Biochemist: The target is a MoaD/ThiS family protein from Verrucomicrobiales: MPTIAFSKNIRTHVDVDRTAVAGKTVREALDSVLETQPKLGSYLLDDAGGVRKHVAIFINGESIRDREKLSDAVAESDEIFVMQALSGG

The starting nanobody, numbered sequentially along its chain, is: QVQLVESGGGLVQAGGSLRLSCAASGATGSLINITWFRQAPGKEREFVAAVNLRTGSTTYLPSVKGRFTISRDNAKNTVYLQMSSLKPEDTAVYYCGGLGASSSSKGELKLYWGQGTQVTVSS

Modelled complex:
């Protein structure tokens, strides 16, 4: 199963560790973790269901290509990393 | 630990061009990806473009695709964002972010930020 992990900024708001997820796309993988951590949705997704502008998603260190439908393919051994870009300090 | 420094911003008229630089120093071998974000006043930071430093693969925000080109010079540890056909809507502070492997183990990834460079496009 692919895994998903979240940056420290996100984990400050929602207690979520690196975990295995189901799915063959980024959308499906996110939906898998949102079933148990629904509060993540408002931090990660906009009203149209795409990833919010200040959020970055990487598959094995490569930025996803479809930020709107989250259709990027996810393989069995892939590592998904989700991070929130810091707003100015 | 990685430091990122943006440069190359400035004032340009609509239709003009600028090239931004993101110079990396320190433990740059740990960097996996460089991503440009931009932030206009009163708005959230917005993804613009990214390059995978291992594969060279690039990704662009749809509204800048065809106008902006991200490239790299590995010898200088520098990533460039070539901006062409600039529009007033491109006015923002541009930040480069680096995704790197943490030295602290467990495969933790860390995001490093530069301080930003202002781009102003007048009509």
């Amino acid at each position: 199963m692919p895994t998903i992990a979240f940056s420290k900024n996100i984990r400050t708001h929602v207690d979520v560790d690196r975990t295995a997820v189901a799915g063959k796309t980024v959308r499906e993988a996110l939906d898998s973790v949102l079933e148990t951590q629904p509060k993540l949705g408002s931090y990660l997704l906009d009203d149209a269901g795409g990833v919010r502008k200040h959020v970055a998603i990487f598959i094995n260190g490569e930025s996803i290509r479809d930020r709107e439908k989250l259709s990027d393919a996810v393989a069995e051994s892939d590592e998904i990393f989700v991070m929130q870009a810091l707003s100015g300090g | 630990q990685v430091q990122l420094v943006e440069s190359g911003g400035g004032l340009v008229q609509a239709g003009g061009s600028l090239r931004l630089s993101c110079a990396a120093s320190g433990a740059t071998g740990s960097l996996i990806n460089i991503t440009w974000f931009r932030q206009a006043p009163g708005k959230e930071r917005e993804f613009v473009a990214a390059v995978n430093l291992r594969t060279g693969s690039t990704t662009y925000l749809p509204s800048v695709k065809g106008r902006f080109t991200i490239s790299r010079d590995n010898a200088k540890n520098t990533v460039y964002l070539q901006m062409s056909s600039l529009k007033p809507e491109d006015t923002a502070v541009y930040y480069c972010g680096g995704l790197g492997a943490s030295s602290s183990s467990k495969g933790e990834l860390k995001l490093y930020w530069g301080q930003g460079t202002q781009v102003t496009v007048s009509s």

Structural biologist: All structures and binding effects here are computed, and would need experiments to confirm them.

Biochemist: What happens with lysine in place of Leu99, in the binder's CDR3?

Structural biologist: It comes out far behind the starting design in the prediction. Leu99 rests against the target's Phe58 and Phe81, whereas the lysine variant has no reliable placement on the target. Burying a charge against two aromatic rings is probably too costly.

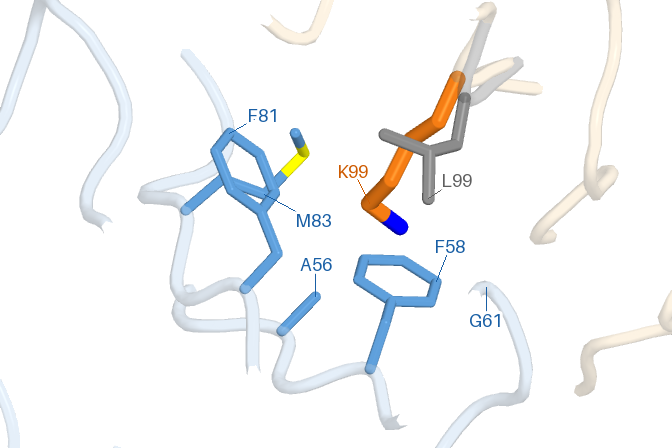
Lysine in place of Leu99, overlaid on the earlier pose near target Phe58, Phe81 and Met83, with the old side chain gray, the new one orange and target residues blue. Dashes in these pictures mark polar contacts in a single prediction; a bond that most other predictions lack is treated as absent in the text.

Biochemist: And glutamate in place of Ser57, in CDR2?

Structural biologist: The prediction puts it level with the running best, still the starting design. Serine hydrogen-bonds to the target's Glu62 and Arg65. Glutamate forms a salt bridge with Arg65 but also lies against the like-charged Glu62, so attraction and repulsion may cancel.

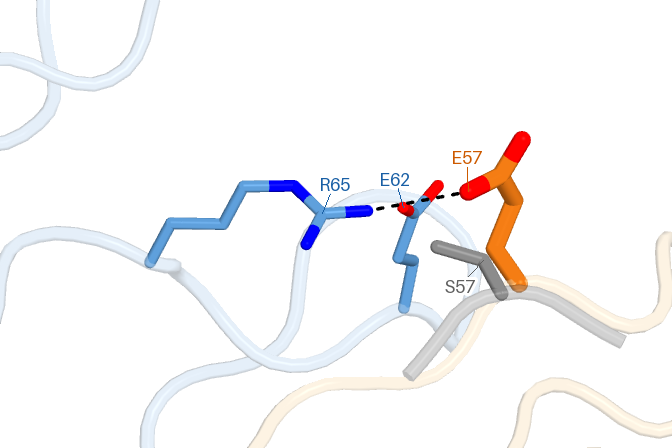
Glutamate in place of Ser57, with target Glu62 and Arg65.

Biochemist: How about two CDR1 edits, valine in place of Ile32 and glycine in place of Asn33?

Structural biologist: The pair comes out behind in the prediction. Ile32 touches the target's Gly61, while Asn33 lies against Phe58 and hydrogen-bonds to the Gly61 backbone. With both trimmed, the pose is uncertain. Glycine cannot supply that side-chain bond, though either edit could be responsible.

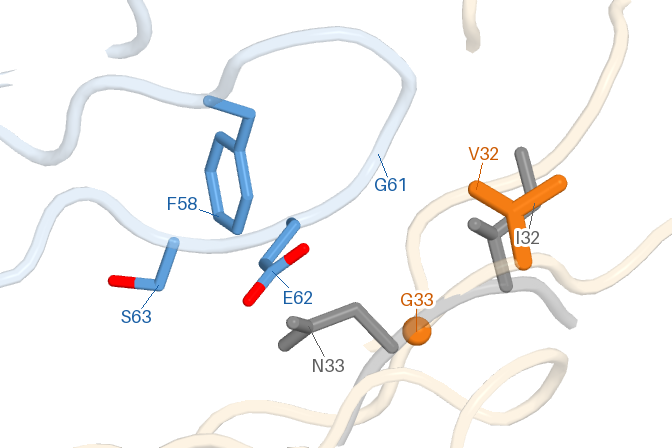
Valine in place of Ile32 and glycine in place of Asn33, near target Phe58, Gly61, Glu62 and Ser63.

Biochemist: What about lysine in place of Ala50 in CDR2, with phenylalanine in place of Leu111 in CDR3?

Structural biologist: That variant falls far behind in the prediction. Ala50 only grazes the target's Ser63, and Leu111 sits against Met83. Both replacements are larger and might crowd the interface, but with no dependable pose I cannot separate their effects.

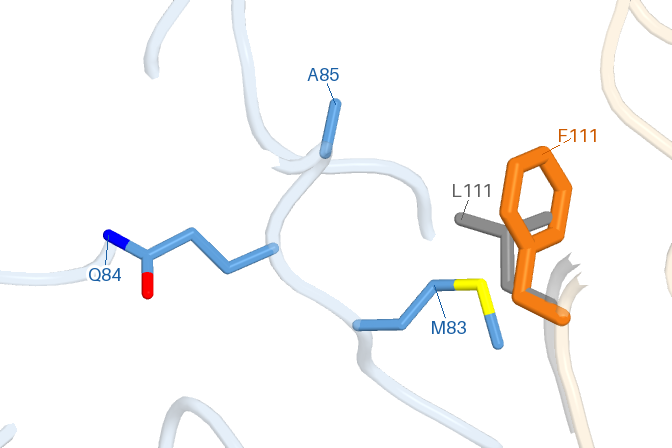
Phenylalanine in place of Leu111, overlaid on the earlier pose near target Met83, Gln84 and Ala85.

Biochemist: What does leucine in place of Asn33 do alone?

Structural biologist: It comes out far behind in the prediction, with no settled pose. Leucine is close to asparagine in size and might seem to suit the target's Phe58, but it cannot hydrogen-bond to the Gly61 backbone. That suggests the amide matters.

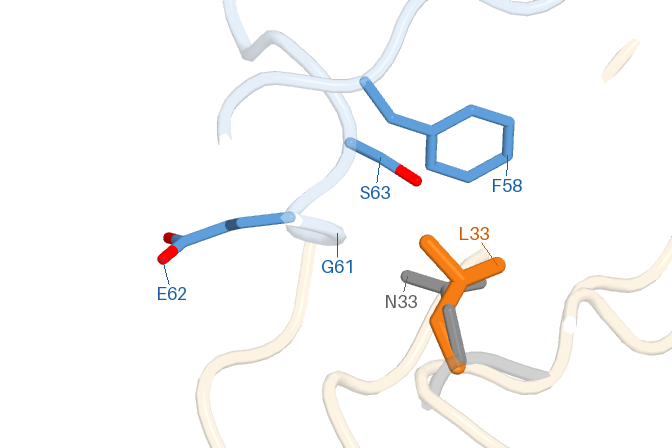
Leucine in place of Asn33, overlaid on the earlier pose near target Phe58, Gly61, Glu62 and Ser63.

Biochemist: And methionine in place of Ser57?

Structural biologist: The predicted result is essentially unchanged. Methionine gives up serine's two hydrogen bonds and leans on the target's Glu62, while the binder's Thr59 picks up contact with Ser63. Either those bonds contribute little or the new packing compensates.

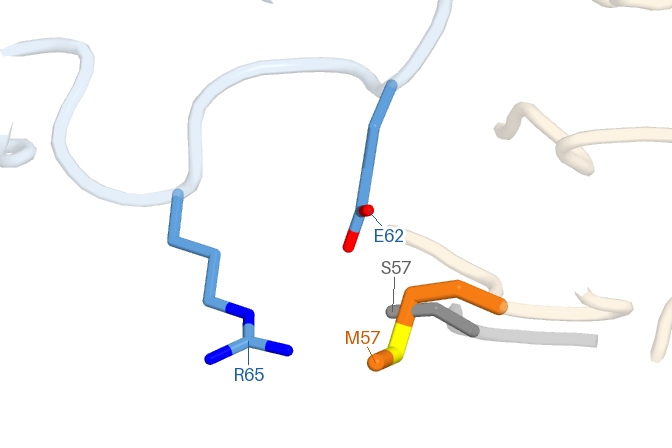
Methionine in place of Ser57, with target Glu62 and Arg65.

Biochemist: How does tyrosine in place of Asn33 fare?

Structural biologist: Far behind is where it comes out in the prediction, and its placement is unreliable. Tyrosine can hydrogen-bond, but its hydroxyl sits at the end of a bulky ring. Reaching the target's Gly61 backbone beside Phe58 seems to need a short polar side chain.

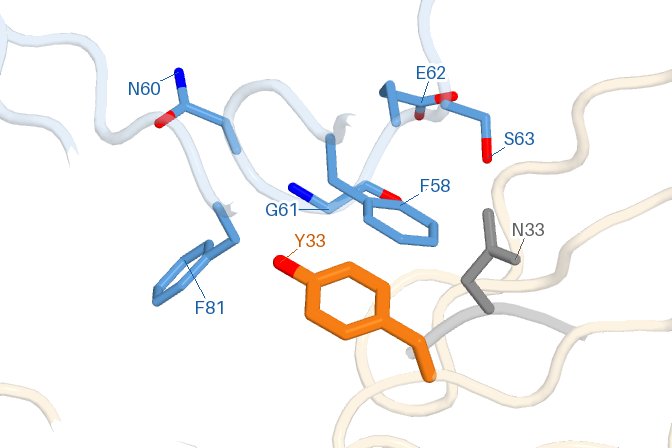
Tyrosine in place of Asn33, with target Phe58, Asn60, Gly61, Glu62, Ser63 and Phe81.

Biochemist: Take tryptophan in place of Thr59 in CDR2, plus threonine in place of Glu108 in CDR3.

Structural biologist: Together they come out far behind in the prediction. Thr59 nestles against the target's Arg65, Glu108 has no consistent partner, and the variant finds no convincing pose. Tryptophan may be too large there, although the CDR3 edit could also disturb its loop.

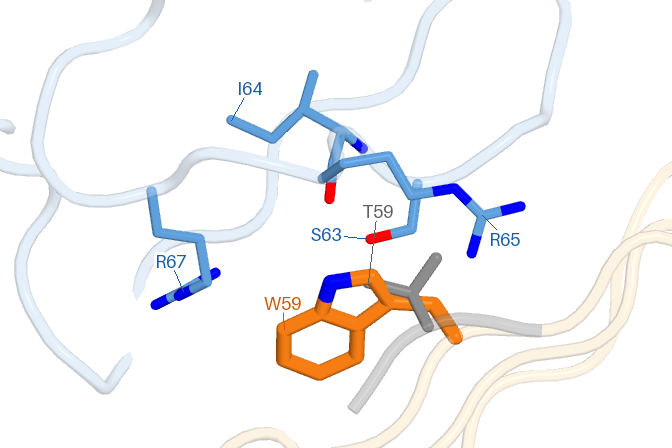
Tryptophan in place of Thr59, near target Ser63, Ile64, Arg65 and Arg67.

Biochemist: What about threonine in place of Gly107, in CDR3?

Structural biologist: It draws level in the prediction. Both residues merely brush the target's Arg18, so the position appears peripheral. Elsewhere the binder's Asn52 gains a hydrogen bond to the target's Glu62, with no evident benefit.

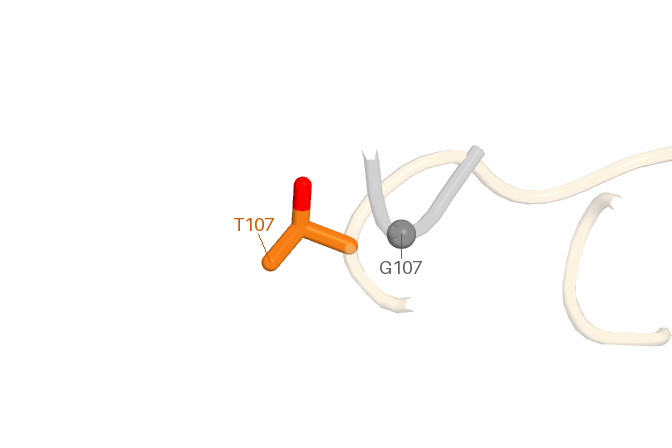
Threonine in place of Gly107, with no target residue close enough to be drawn.

Biochemist: And tyrosine in place of Ser57?

Structural biologist: The prediction shows a tie, so the starting design remains the running best. The ring lies against the target's Glu62, and serine's hydrogen bonds disappear. This position apparently has room for very different side chains without rewarding them.

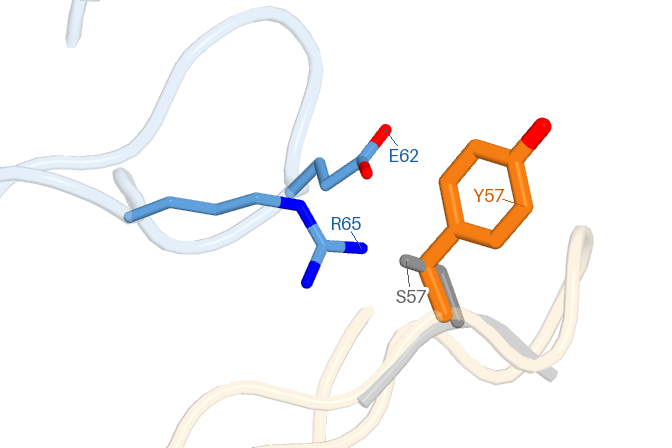
Tyrosine in place of Ser57, with target Glu62 and Arg65.

Biochemist: What happens with arginine in place of Ala101, in CDR3?

Structural biologist: It comes out far ahead in the prediction and becomes the running best. Alanine has no lasting target contact, whereas arginine reaches the target's Glu79 and forms a salt bridge. That likely outweighs its proximity to the target's positive Arg18. Other contacts appear too: binder Glu44 against target His54, binder Ser57 against Glu62, and a hydrogen bond from binder Thr59 to the Ser63 backbone.

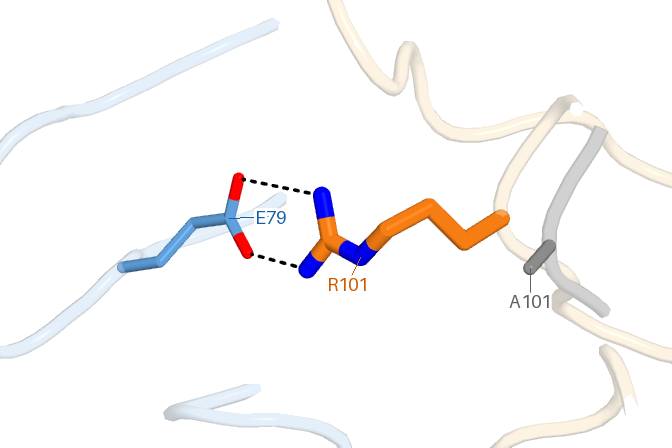
Arginine in place of Ala101, with target Glu79.

Biochemist: From that design, what about asparagine in place of Arg101?

Structural biologist: In the prediction it drops far behind, so arginine stays. Short, neutral asparagine loses the link to the target's Glu79, and the salt bridge between binder Glu44 and target Arg52 also goes. Polarity alone seems insufficient; reach and positive charge probably count.

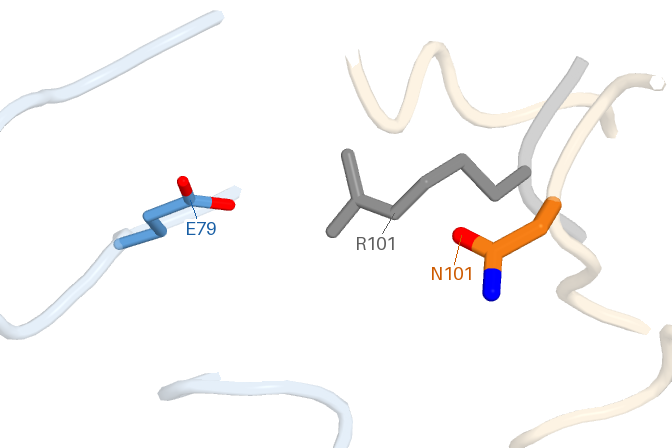
Asparagine in place of Arg101, with target Glu79.

Biochemist: How about aspartate in place of Ser57, with isoleucine in place of Leu109 in CDR3?

Structural biologist: This variant comes out behind in the prediction. Aspartate loses serine's hydrogen bonds and sits by the target's negative Glu62, without the bridge to Arg65 that the longer glutamate makes. Isoleucine keeps leucine's contact with the target's Phe81. Uncompensated repulsion is plausible, but the two edits are not separated.

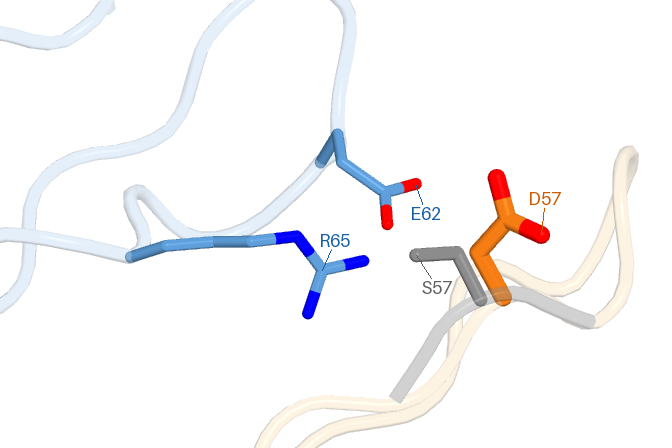
Aspartate in place of Ser57, with target Glu62 and Arg65.

Biochemist: And glutamine in place of Asn52 with isoleucine in place of Thr59, both in CDR2?

Structural biologist: The prediction leaves them far behind. Asn52 only skims the target's Asn60, Gly61 and Glu62, while glutamine presses against Glu62. Isoleucine still touches the target's Arg65 but loses threonine's packing on Ser63 and its hydrogen bond to that backbone. The missing hydroxyl may matter, though the longer glutamine could be just as disruptive.

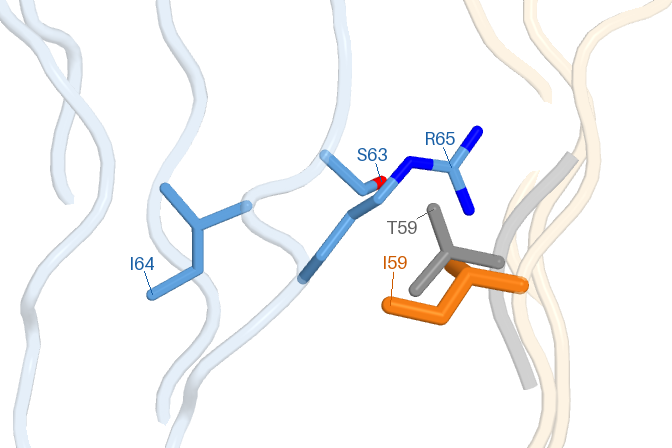
Isoleucine in place of Thr59, with target Ser63, Ile64 and Arg65.

Biochemist: What does lysine in place of Ile32 do?

Structural biologist: It comes out far behind in the prediction, without a trustworthy pose. Isoleucine covers the target's Gly61, which offers no side chain to pair with a charge. A compact nonpolar residue probably fits better, though that contact hardly explains so large a drop.

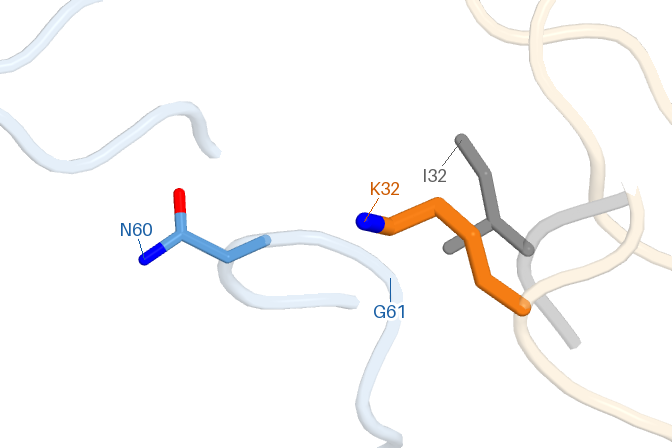
Lysine in place of Ile32, near target Asn60 and Gly61.

Biochemist: What about threonine in place of Ile34 in CDR1, with glutamate in place of Leu111?

Structural biologist: The pair comes out ahead in the prediction and becomes the running best. Neither residue at position 34 makes steady contact with the target. Leu111 now lies against the target's Phe81 and Met83; glutamate keeps Met83, adds Ser7 and hydrogen-bonds to the Lys8 backbone. Its stem can pack while its tip finds a polar partner, which may explain the gain, but Thr34 could help indirectly. Elsewhere, binder Asn52 gains a hydrogen bond to Glu62, while Thr59 loses its bond to Ser63, so that bond seems dispensable.

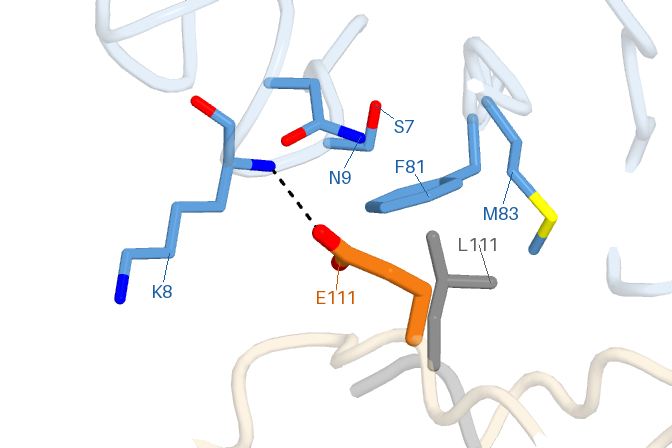
Glutamate in place of Leu111, with target Ser7, Lys8, Asn9, Phe81 and Met83.

Biochemist: Which design is best overall?

Structural biologist: That one, carrying Thr34, Arg101 and Glu111. It comes out far ahead of the start in the prediction, with a confidently modelled interface: QVQLVESGGGLVQAGGSLRLSCAASGATGSLINTTWFRQAPGKEREFVAAVNLRTGSTTYLPSVKGRFTISRDNAKNTVYLQMSSLKPEDTAVYYCGGLGRSSSSKGELKEYWGQGTQVTVSS

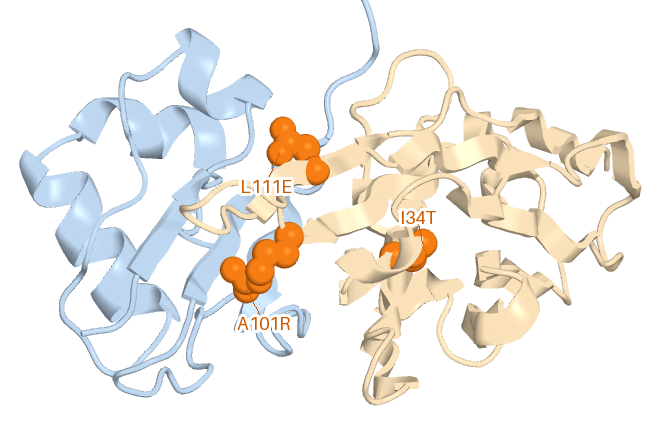
The whole final complex, with the target pale blue, the binder pale orange and side chains that differ from the start as orange spheres.

Biochemist: So what does this target want from a binder?

Structural biologist: The predictions favor nonpolar cover for the target's Phe58, Phe81 and Met83, supplied by binder Leu99, Leu109 and Trp113. Around that patch they favor well-placed polar groups: Asn33 for the target's Gly61 backbone, Arg101 for Glu79 and, less certainly, Glu111 for the Lys8 backbone. Ile32 stays nonpolar against Gly61.

The framework also carries much of the modelled interface, although no variant probes it. Binder Arg45 and Phe47 make backbone hydrogen bonds with the target's His54 and Lys53, binder Glu44 pairs with target Arg52, and binder Phe37 and Trp113 cover Ala85.

Binder position 57 tolerates glutamate, methionine or tyrosine, and position 107 tolerates threonine. The predictions disfavor lysine at 32 or 99, leucine or tyrosine at 33, and a short neutral residue at 101. On the weaker evidence of paired edits, they also favor keeping Ala50, Asn52 and Thr59 small and avoiding aspartate at 57.